The target is a PilZ domain-containing protein from Leptospira.

Target sequence: MAPIQEKRKHVRVKPLENEPVEIHLMGTSLLDVLYASDISLGGVGIVAPNHFDEWDMNETVEILVALPGDLADFLAKGVIKQIGKKSKELGVYGVQFTAIGPKGKQDLQVYVNRMVRQGRVLN

Starting nanobody binder, numbered sequentially along the chain: QLQLVESGGGLVQAGGSLRLSCTASGSTDAAGWFRQGPGKEREFVAYIRLSRDSAYYADSVKGRFTISRDNAKNTLYLQMNSLKSEDTAVYYCAARTLSRGSYSVWGKGTRVTVSS

A model of the two together, with the target as the first chain:
Amino acid sequence: MAPIQEKRKHVRVKPLENEPVEIHLMGTSLLDVLYASDISLGGVGIVAPNHFDEWDMNETVEILVALPGDLADFLAKGVIKQIGKKSKELGVYGVQFTAIGPKGKQDLQVYVNRMVRQGRVLN
Amino acid sequence: QLQLVESGGGLVQAGGSLRLSCTASGSTDAAGWFRQGPGKEREFVAYIRLSRDSAYYADSVKGRFTISRDNAKNTLYLQMNSLKSEDTAVYYCAARTLSRGSYSVWGKGTRVTVSS
Repeated sequence: MAPIQEKRKHVRVKPLENEPVEIHLMGTSLLDVLYASDISLGGVGIVAPNHFDEWDMNETVEILVALPGDLADFLAKGVIKQIGKKSKELGVYGVQFTAIGPKGKQDLQVYVNRMVRQGRVLN
Repeated sequence: QLQLVESGGGLVQAGGSLRLSCTASGSTDAAGWFRQGPGKEREFVAYIRLSRDSAYYADSVKGRFTISRDNAKNTLYLQMNSLKSEDTAVYYCAARTLSRGSYSVWGKGTRVTVSS
């Protein structure tokens, strides 16, 4: 049996409504703030209005992820891997991270662990 | 409506320095510098979150460029040192307003040309 390198699944968590994760856009055409629907060590779901059409599939993006509370902001690079619908008015952009600094990754892990302990895990 | 005016662009020799200014007509929550080189897409250069006084830089400019602000003058600066020919671009200031319904506003740009 040939060895199979399974894609590691990252635990995805949903931010609390009163402690949002802000996503500050650093792209070519927009400097704005959106919010995460979910986040993991491997990526982030970003909520945007359905008429937001600044990003295409496989586009490279650069964002500042602002974690709530005492955790630091960090820059991340990523690629749009999914564009979906959340509601009549809102869509979600799935971003797969391609670069996060070590400090950012540590803080993100702390945040994810905190949300897991609060039962905020998504399947 | 928020308006942004850049200034300070010009011709400079490689290795030289230049300081760009961006004056805002009102208060901002966050601001940054972007640039568009000949035949290229506009790219991120530097960003500052005013509420946290934190600055972030593109890898291509780290250690050479410094973003700063003067809140009394509603002015954002970009100090560019050790300039290279690849820094040749139109530089744009962009900012987000403090008012509800935050949105980005862009300046008209200021041209920087780096010659050898």

All structures and effects on binding described here are computed, not measured.

The first candidate changes binder Arg49 to Asn. In the starting design, which serves as the template, Arg49 lies against target His24, Leu64 and Asp73 and forms a salt bridge with Asp73. For this substitution, the model expects binding to fall. No reliable binding pose emerges, and the template is kept. In this setting, a short, neutral amide probably cannot replace the reach and charge of arginine.

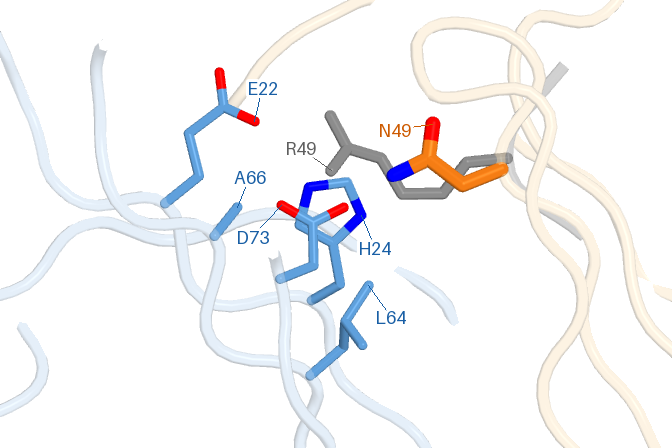
Binder Arg49 (gray) to Asn (orange), overlaid on the template pose, with target Glu22, His24, Leu64, Ala66 and Asp73 (blue). Here and below, any dashes link polar atoms that lie close in one sampled model; only those that persist from model to model count as bonds in the text.

The second candidate combines Arg49 to Phe, Arg52 to Ser, Gly101 to Pro and Ser104 to Gly. Both arginines pair with target Asp73, Ser104 touches target Leu31, and Gly101 has no consistent partner. With these substitutions, the target is predicted to find the binder a looser partner. The complex cannot be modelled with confidence. Losing both positive charges near Asp73 is a plausible cause, although no substitution is isolated.

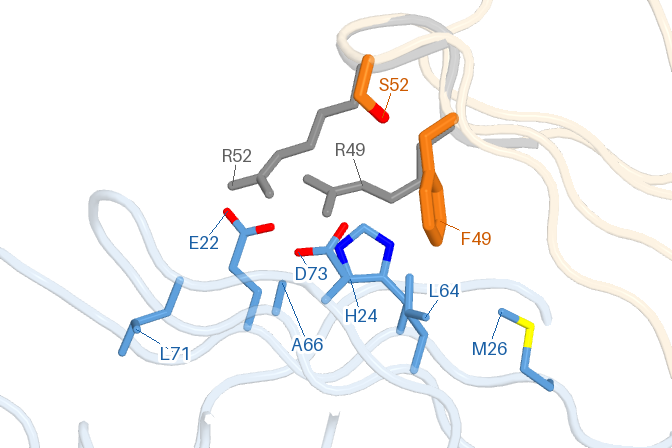
Arg49 to Phe and Arg52 to Ser, overlaid on the template pose near target His24, Leu64 and Asp73.

The third candidate carries Ala31 to Gly, Ala95 to Phe, Tyr103 to Arg and Ser104 to Thr. Ser104 rests on target Leu31 and Ala95 grazes it, while binder Ala31 and Tyr103 make no lasting contact. The predicted verdict is a roughly equivalent binder, so the template stays. Thr104 packs against Leu31 and hydrogen bonds to its backbone, but the other new residues do not engage. Binder Phe34 and Trp106 lose their packing on target Met26 and Leu30, respectively, which may offset the gain.

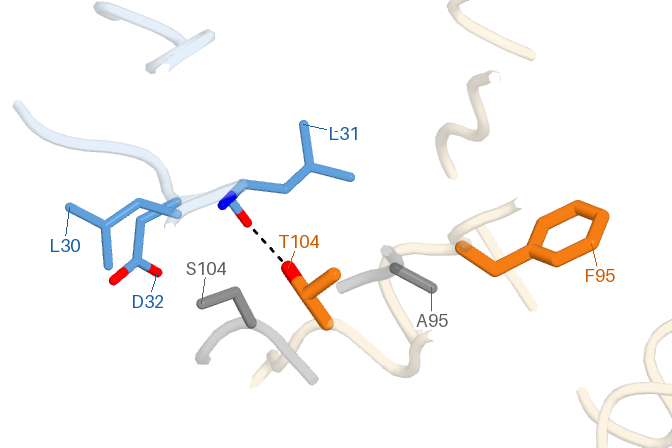
Ser104 to Thr and Ala95 to Phe, with target Leu30, Leu31 and Asp32.

The fourth candidate changes Arg49 to His, Arg52 to Lys, Ser102 to His and Tyr103 to His. Of these residues, only the arginines hold the target steadily, both forming salt bridges to its Asp73. The variant is predicted to bind less strongly and is set aside. Its placement is uncertain, but lysine and a largely neutral histidine may serve Asp73 less well than the arginine pair.

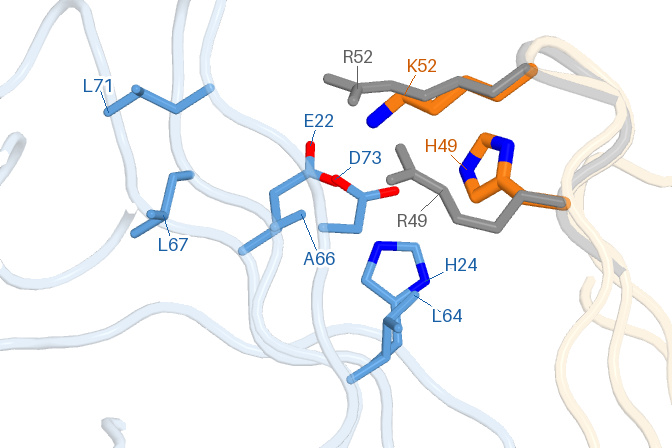
Arg52 to Lys and Arg49 to His, overlaid on the template pose near target His24, Leu71 and Asp73.

The fifth candidate changes Arg49 to Glu, reversing the charge of the residue that contacts target His24, Leu64 and Asp73. The computed call is that binding is down, and the template is retained. There is no dependable pose to inspect, though repulsion between the new carboxylate and Asp73 is a reasonable inference.

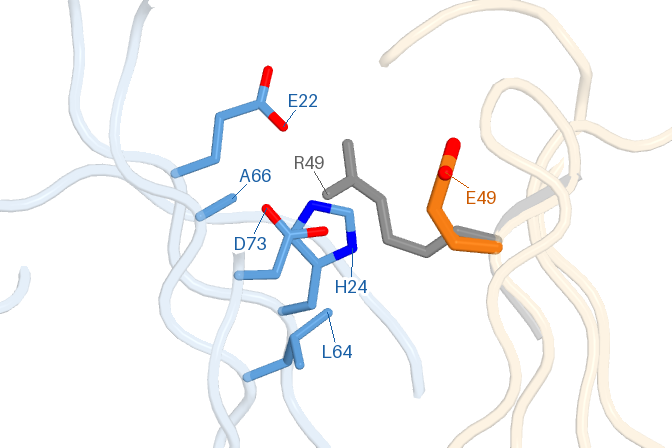
Arg49 to Glu, overlaid on the template pose near target Glu22, His24 and Asp73.

The sixth candidate brings together Arg52 to Tyr, Tyr56 to Gly, Ala95 to Leu and Arg96 to Met. On the target, Arg52 pairs with Asp73, Tyr56 covers Leu64 and Leu75, Ala95 brushes Leu31, and Arg96 meets Val33. For this set, the model expects binding to fall. The binder finds no convincing position. Removing an aromatic ring from the leucines and a charge from Asp73 could both contribute.

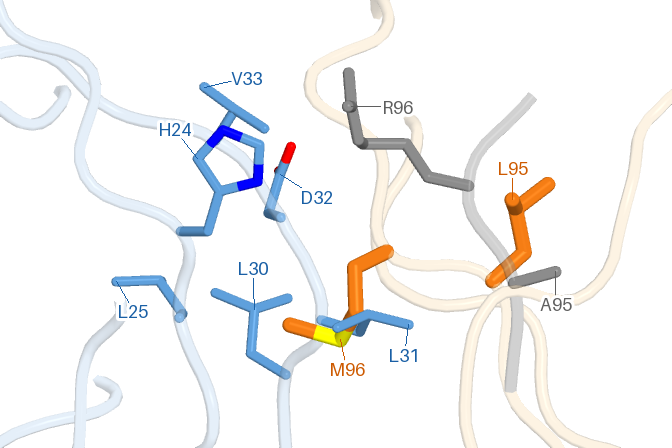
Arg96 to Met and Ala95 to Leu, overlaid on the template pose near target Leu31, Asp32 and Val33.

The seventh candidate has Arg49 to Asp, Tyr56 to Trp, Ala95 to Leu and Arg96 to Ser. The original residues contact target His24, Val33, Leu64, Asp73 and Leu75, with Ala95 just reaching Leu31. If these substitutions are built in, the target is expected to find the binder a looser partner, so the starting design remains the template. The modelled arrangement is unreliable. An acid beside Asp73 is one suspect, but its effect cannot be separated from the others.

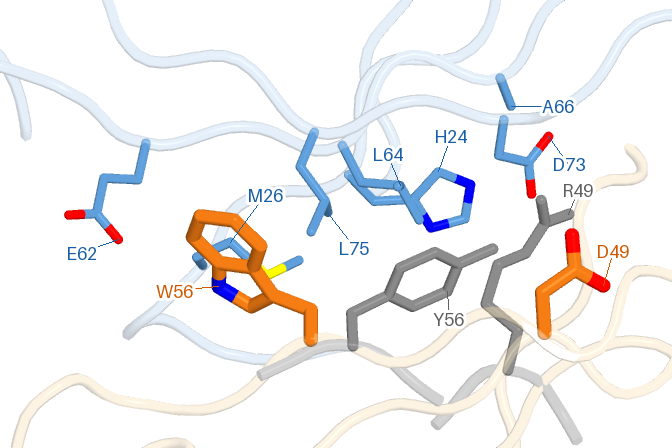
Tyr56 to Trp and Arg49 to Asp, with target His24, Leu64, Asp73 and Leu75.

The eighth candidate pairs Ala30 to Tyr with Arg96 to Ile. Ala30 has no stable contact, and Arg96 leans on target Val33. The predicted verdict is an improved binder, which becomes the template. Tyr30 now packs against target His24, and Ile96 against both Leu31 and Val33, although binder Phe34 loses contact with target Met26. The ring probably reaches surface that alanine cannot, and isoleucine suits aliphatic neighbours, but either substitution could account for the gain.

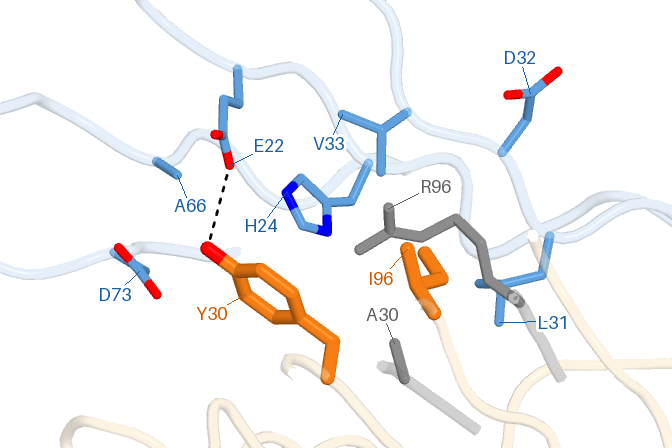
Arg96 to Ile and Ala30 to Tyr, with target His24, Leu31, Val33 and Asp73.

The ninth candidate changes Ser104 to Trp. In the new template, this serine sits against target Leu31 and hydrogen bonds to its backbone. The variant is predicted to bind far less strongly and is dropped. No trustworthy pose is found. The indole is probably too bulky for a position so close to the target's main chain.

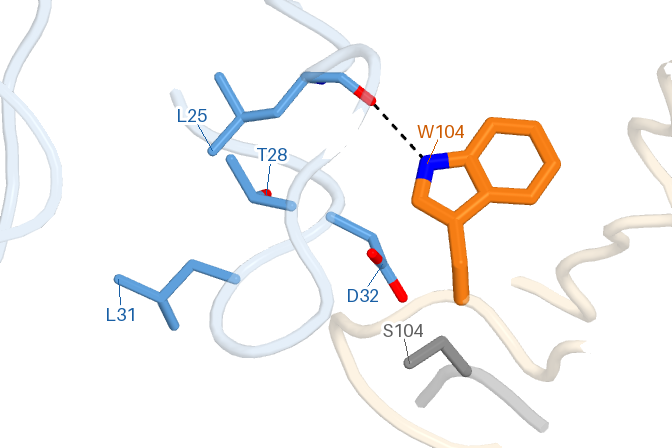
Ser104 to Trp, with target Leu25, Thr28, Leu31 and Asp32.

The tenth candidate changes Tyr30 to Pro, replacing the ring that rests on target His24. The computed call is that binding is about flat, and Tyr30 is kept. Proline only skims His24, and binder Tyr56 loses a hydrogen bond to the target Asp73 backbone. New contacts may compensate: binder Arg49 pairs with target Glu22, while binder Ile96 and Ser102 engage target Asp32.

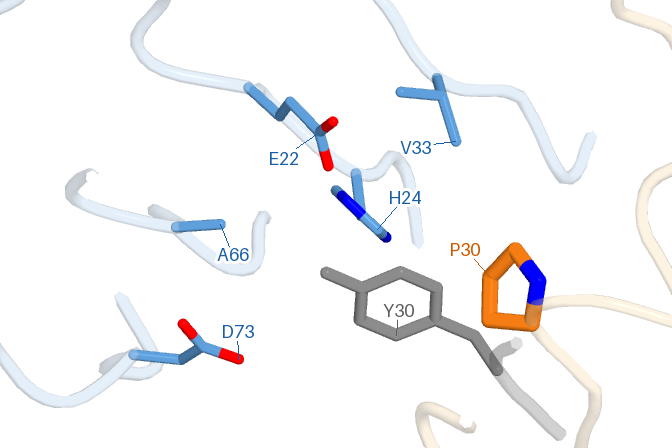
Tyr30 to Pro, with target Glu22, His24 and Asp73.

The eleventh candidate changes Ser102 to Arg, at a position in only glancing contact with target Val33. For this substitution, the model expects binding to rise, and the variant becomes the template. Arg102 forms a salt bridge with target Glu22 and lies along Val33, while binder Phe44 gains packing on target Glu62. Arginine seems to fit because its long stem can cover the valine while carrying a positive charge to the glutamate.

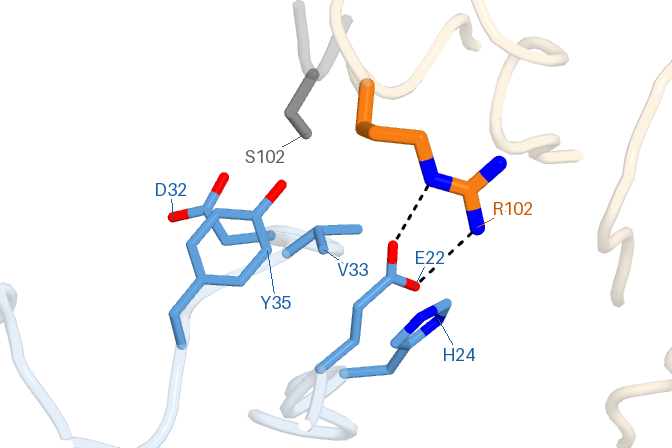
Ser102 to Arg, with target Glu22, Val33 and Tyr35.

The twelfth candidate changes Arg49 to Ser. In this template, Arg49 touches target Asp73 and forms a salt bridge with it. With serine in place, the target is predicted to find the binder an essentially unchanged partner, and the template keeps Arg49. Ser49 hardly reaches Asp73, but binder Arg52 gains a salt bridge to it and a hydrogen bond to the target Leu67 backbone. Arg49 thus appears dispensable here, perhaps because Arg52 takes over within an interface already reinforced elsewhere.

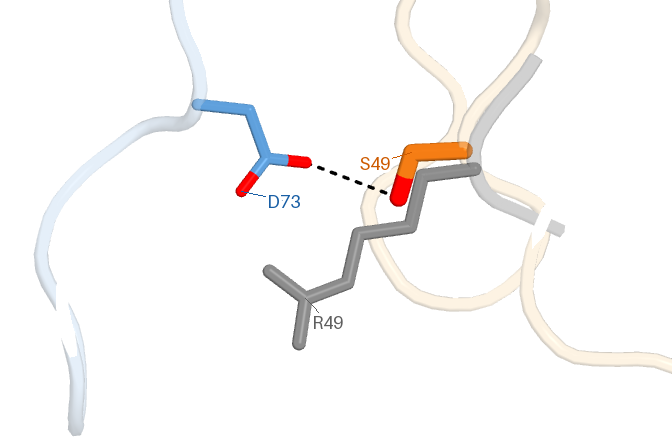
Arg49 to Ser, with target Asp73.

The thirteenth candidate combines Arg49 to Phe and Arg102 to Tyr, replacing the salt-bridge partners of target Asp73 and Glu22, respectively. The predicted verdict is a severely impaired binder, and neither substitution is adopted. The binding geometry is unresolved. Aromatic rings cannot reproduce the ion pairs and may add unwelcome bulk, but the share of each position is unknown.

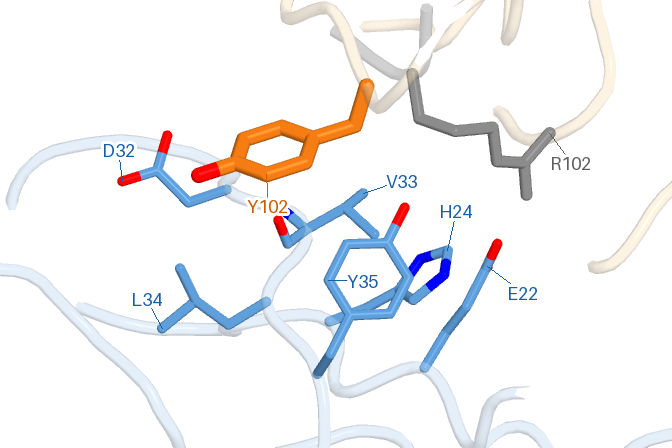
Arg102 to Tyr, overlaid on the template pose near target Glu22, Val33 and Tyr35.

The fourteenth candidate changes only Tyr103 to Arg. The tyrosine has no persistent contact with the target. This variant is predicted to bind much less strongly, leaving the template unchanged. Arg103 merely brushes target Leu31 and Asp32. Binder Arg102 gains packing on target Tyr35, and Ser104 a backbone-to-backbone hydrogen bond with Leu31, but binder Tyr30 loses its hold on target Leu64 and Asp73. The binder may shift, although these contacts do not clearly explain so large a loss.

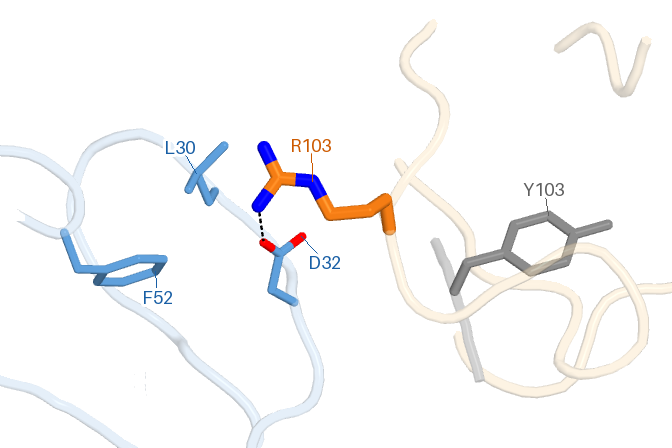
Tyr103 to Arg, with target Leu30, Asp32 and Phe52.

The fifteenth candidate carries Ala94 to Val, Gly101 to Pro, Tyr103 to Arg and Ser104 to Gly. Ala94 grazes target Leu31, Ser104 packs against it and bonds to its backbone, and the other two lack steady contacts. The computed call is that binding is up, and all four substitutions enter the template. Val94 now packs against Leu31, and Gly104 forms a backbone-to-backbone hydrogen bond with it. Arg103 only skims Leu31, Pro101 has no regular partner, and binder Tyr30 loses contact with target Leu64. A closer fit around Leu31 and a loop stiffened by proline may contribute. Since Arg103 is harmful alone, its effect seems to depend on its neighbours.

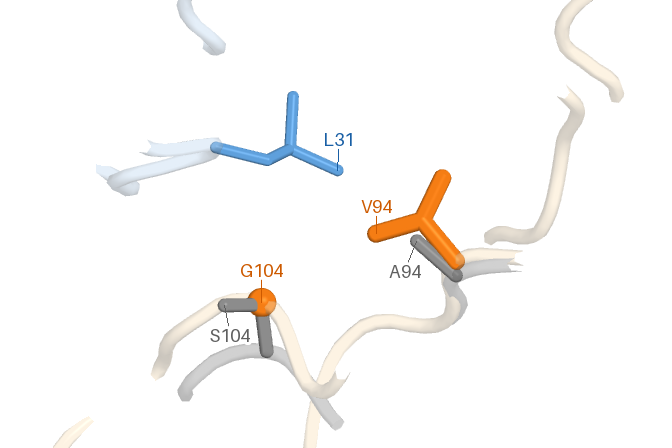
Ser104 to Gly and Ala94 to Val, with target Leu31.

The sixteenth candidate pairs Tyr47 to Met with Arg49 to His. Tyr47 hydrogen bonds to target His24 and nestles among His24, Met26, Leu31 and Leu64, while Arg49 pairs with target Asp73. For these substitutions, the model expects binding to fall sharply, and the template stands. No credible pose results. Methionine lacks the ring and hydroxyl behind those tyrosine contacts, a likely cost, though His49 may also contribute.

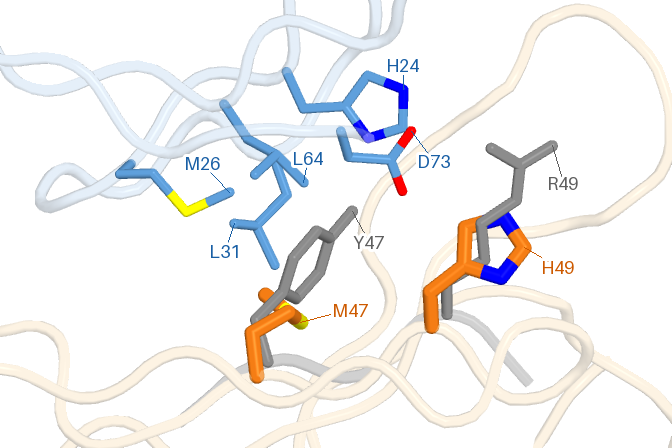
Tyr47 to Met and Arg49 to His, with target His24, Met26, Leu31, Leu64 and Asp73.

The best design overall is the fifteenth candidate, which has a confidently modelled interface and is predicted to bind far better than the start. It carries Ala30 to Tyr, Ala94 to Val, Arg96 to Ile, Gly101 to Pro, Ser102 to Arg, Tyr103 to Arg and Ser104 to Gly.

Final sequence: QLQLVESGGGLVQAGGSLRLSCTASGSTDYAGWFRQGPGKEREFVAYIRLSRDSAYYADSVKGRFTISRDNAKNTLYLQMNSLKSEDTAVYYCVAITLSRPRRGVWGKGTRVTVSS

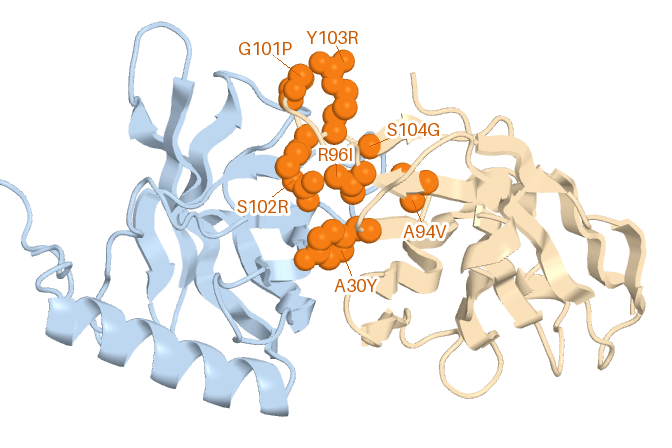
The final complex, with the target pale blue, the binder pale orange and side chains that differ from the start as orange spheres.

Against this target, the predictions favor nonpolar packing around its Leu30, Leu31 and Val33, supplied by binder Phe34, Val94, Ile96 and Trp106, with a small residue at binder position 104 bonding to the Leu31 backbone. They also favor aromatic side chains at binder positions 44, 47 and 56, which together cover target His24, Met26, Leu64 and Leu75. Binder Tyr30 extends this cover, although proline is tolerated there.

The favored charges are complementary: binder Arg102 at target Glu22, an arginine at binder position 49 or 52 for target Asp73, and the unvaried binder Asp59 at target Lys77. The predictions argue against an acid at position 49, tryptophan at 104, Arg103 on its own, and combinations that remove Tyr47 or several interface arginines at once.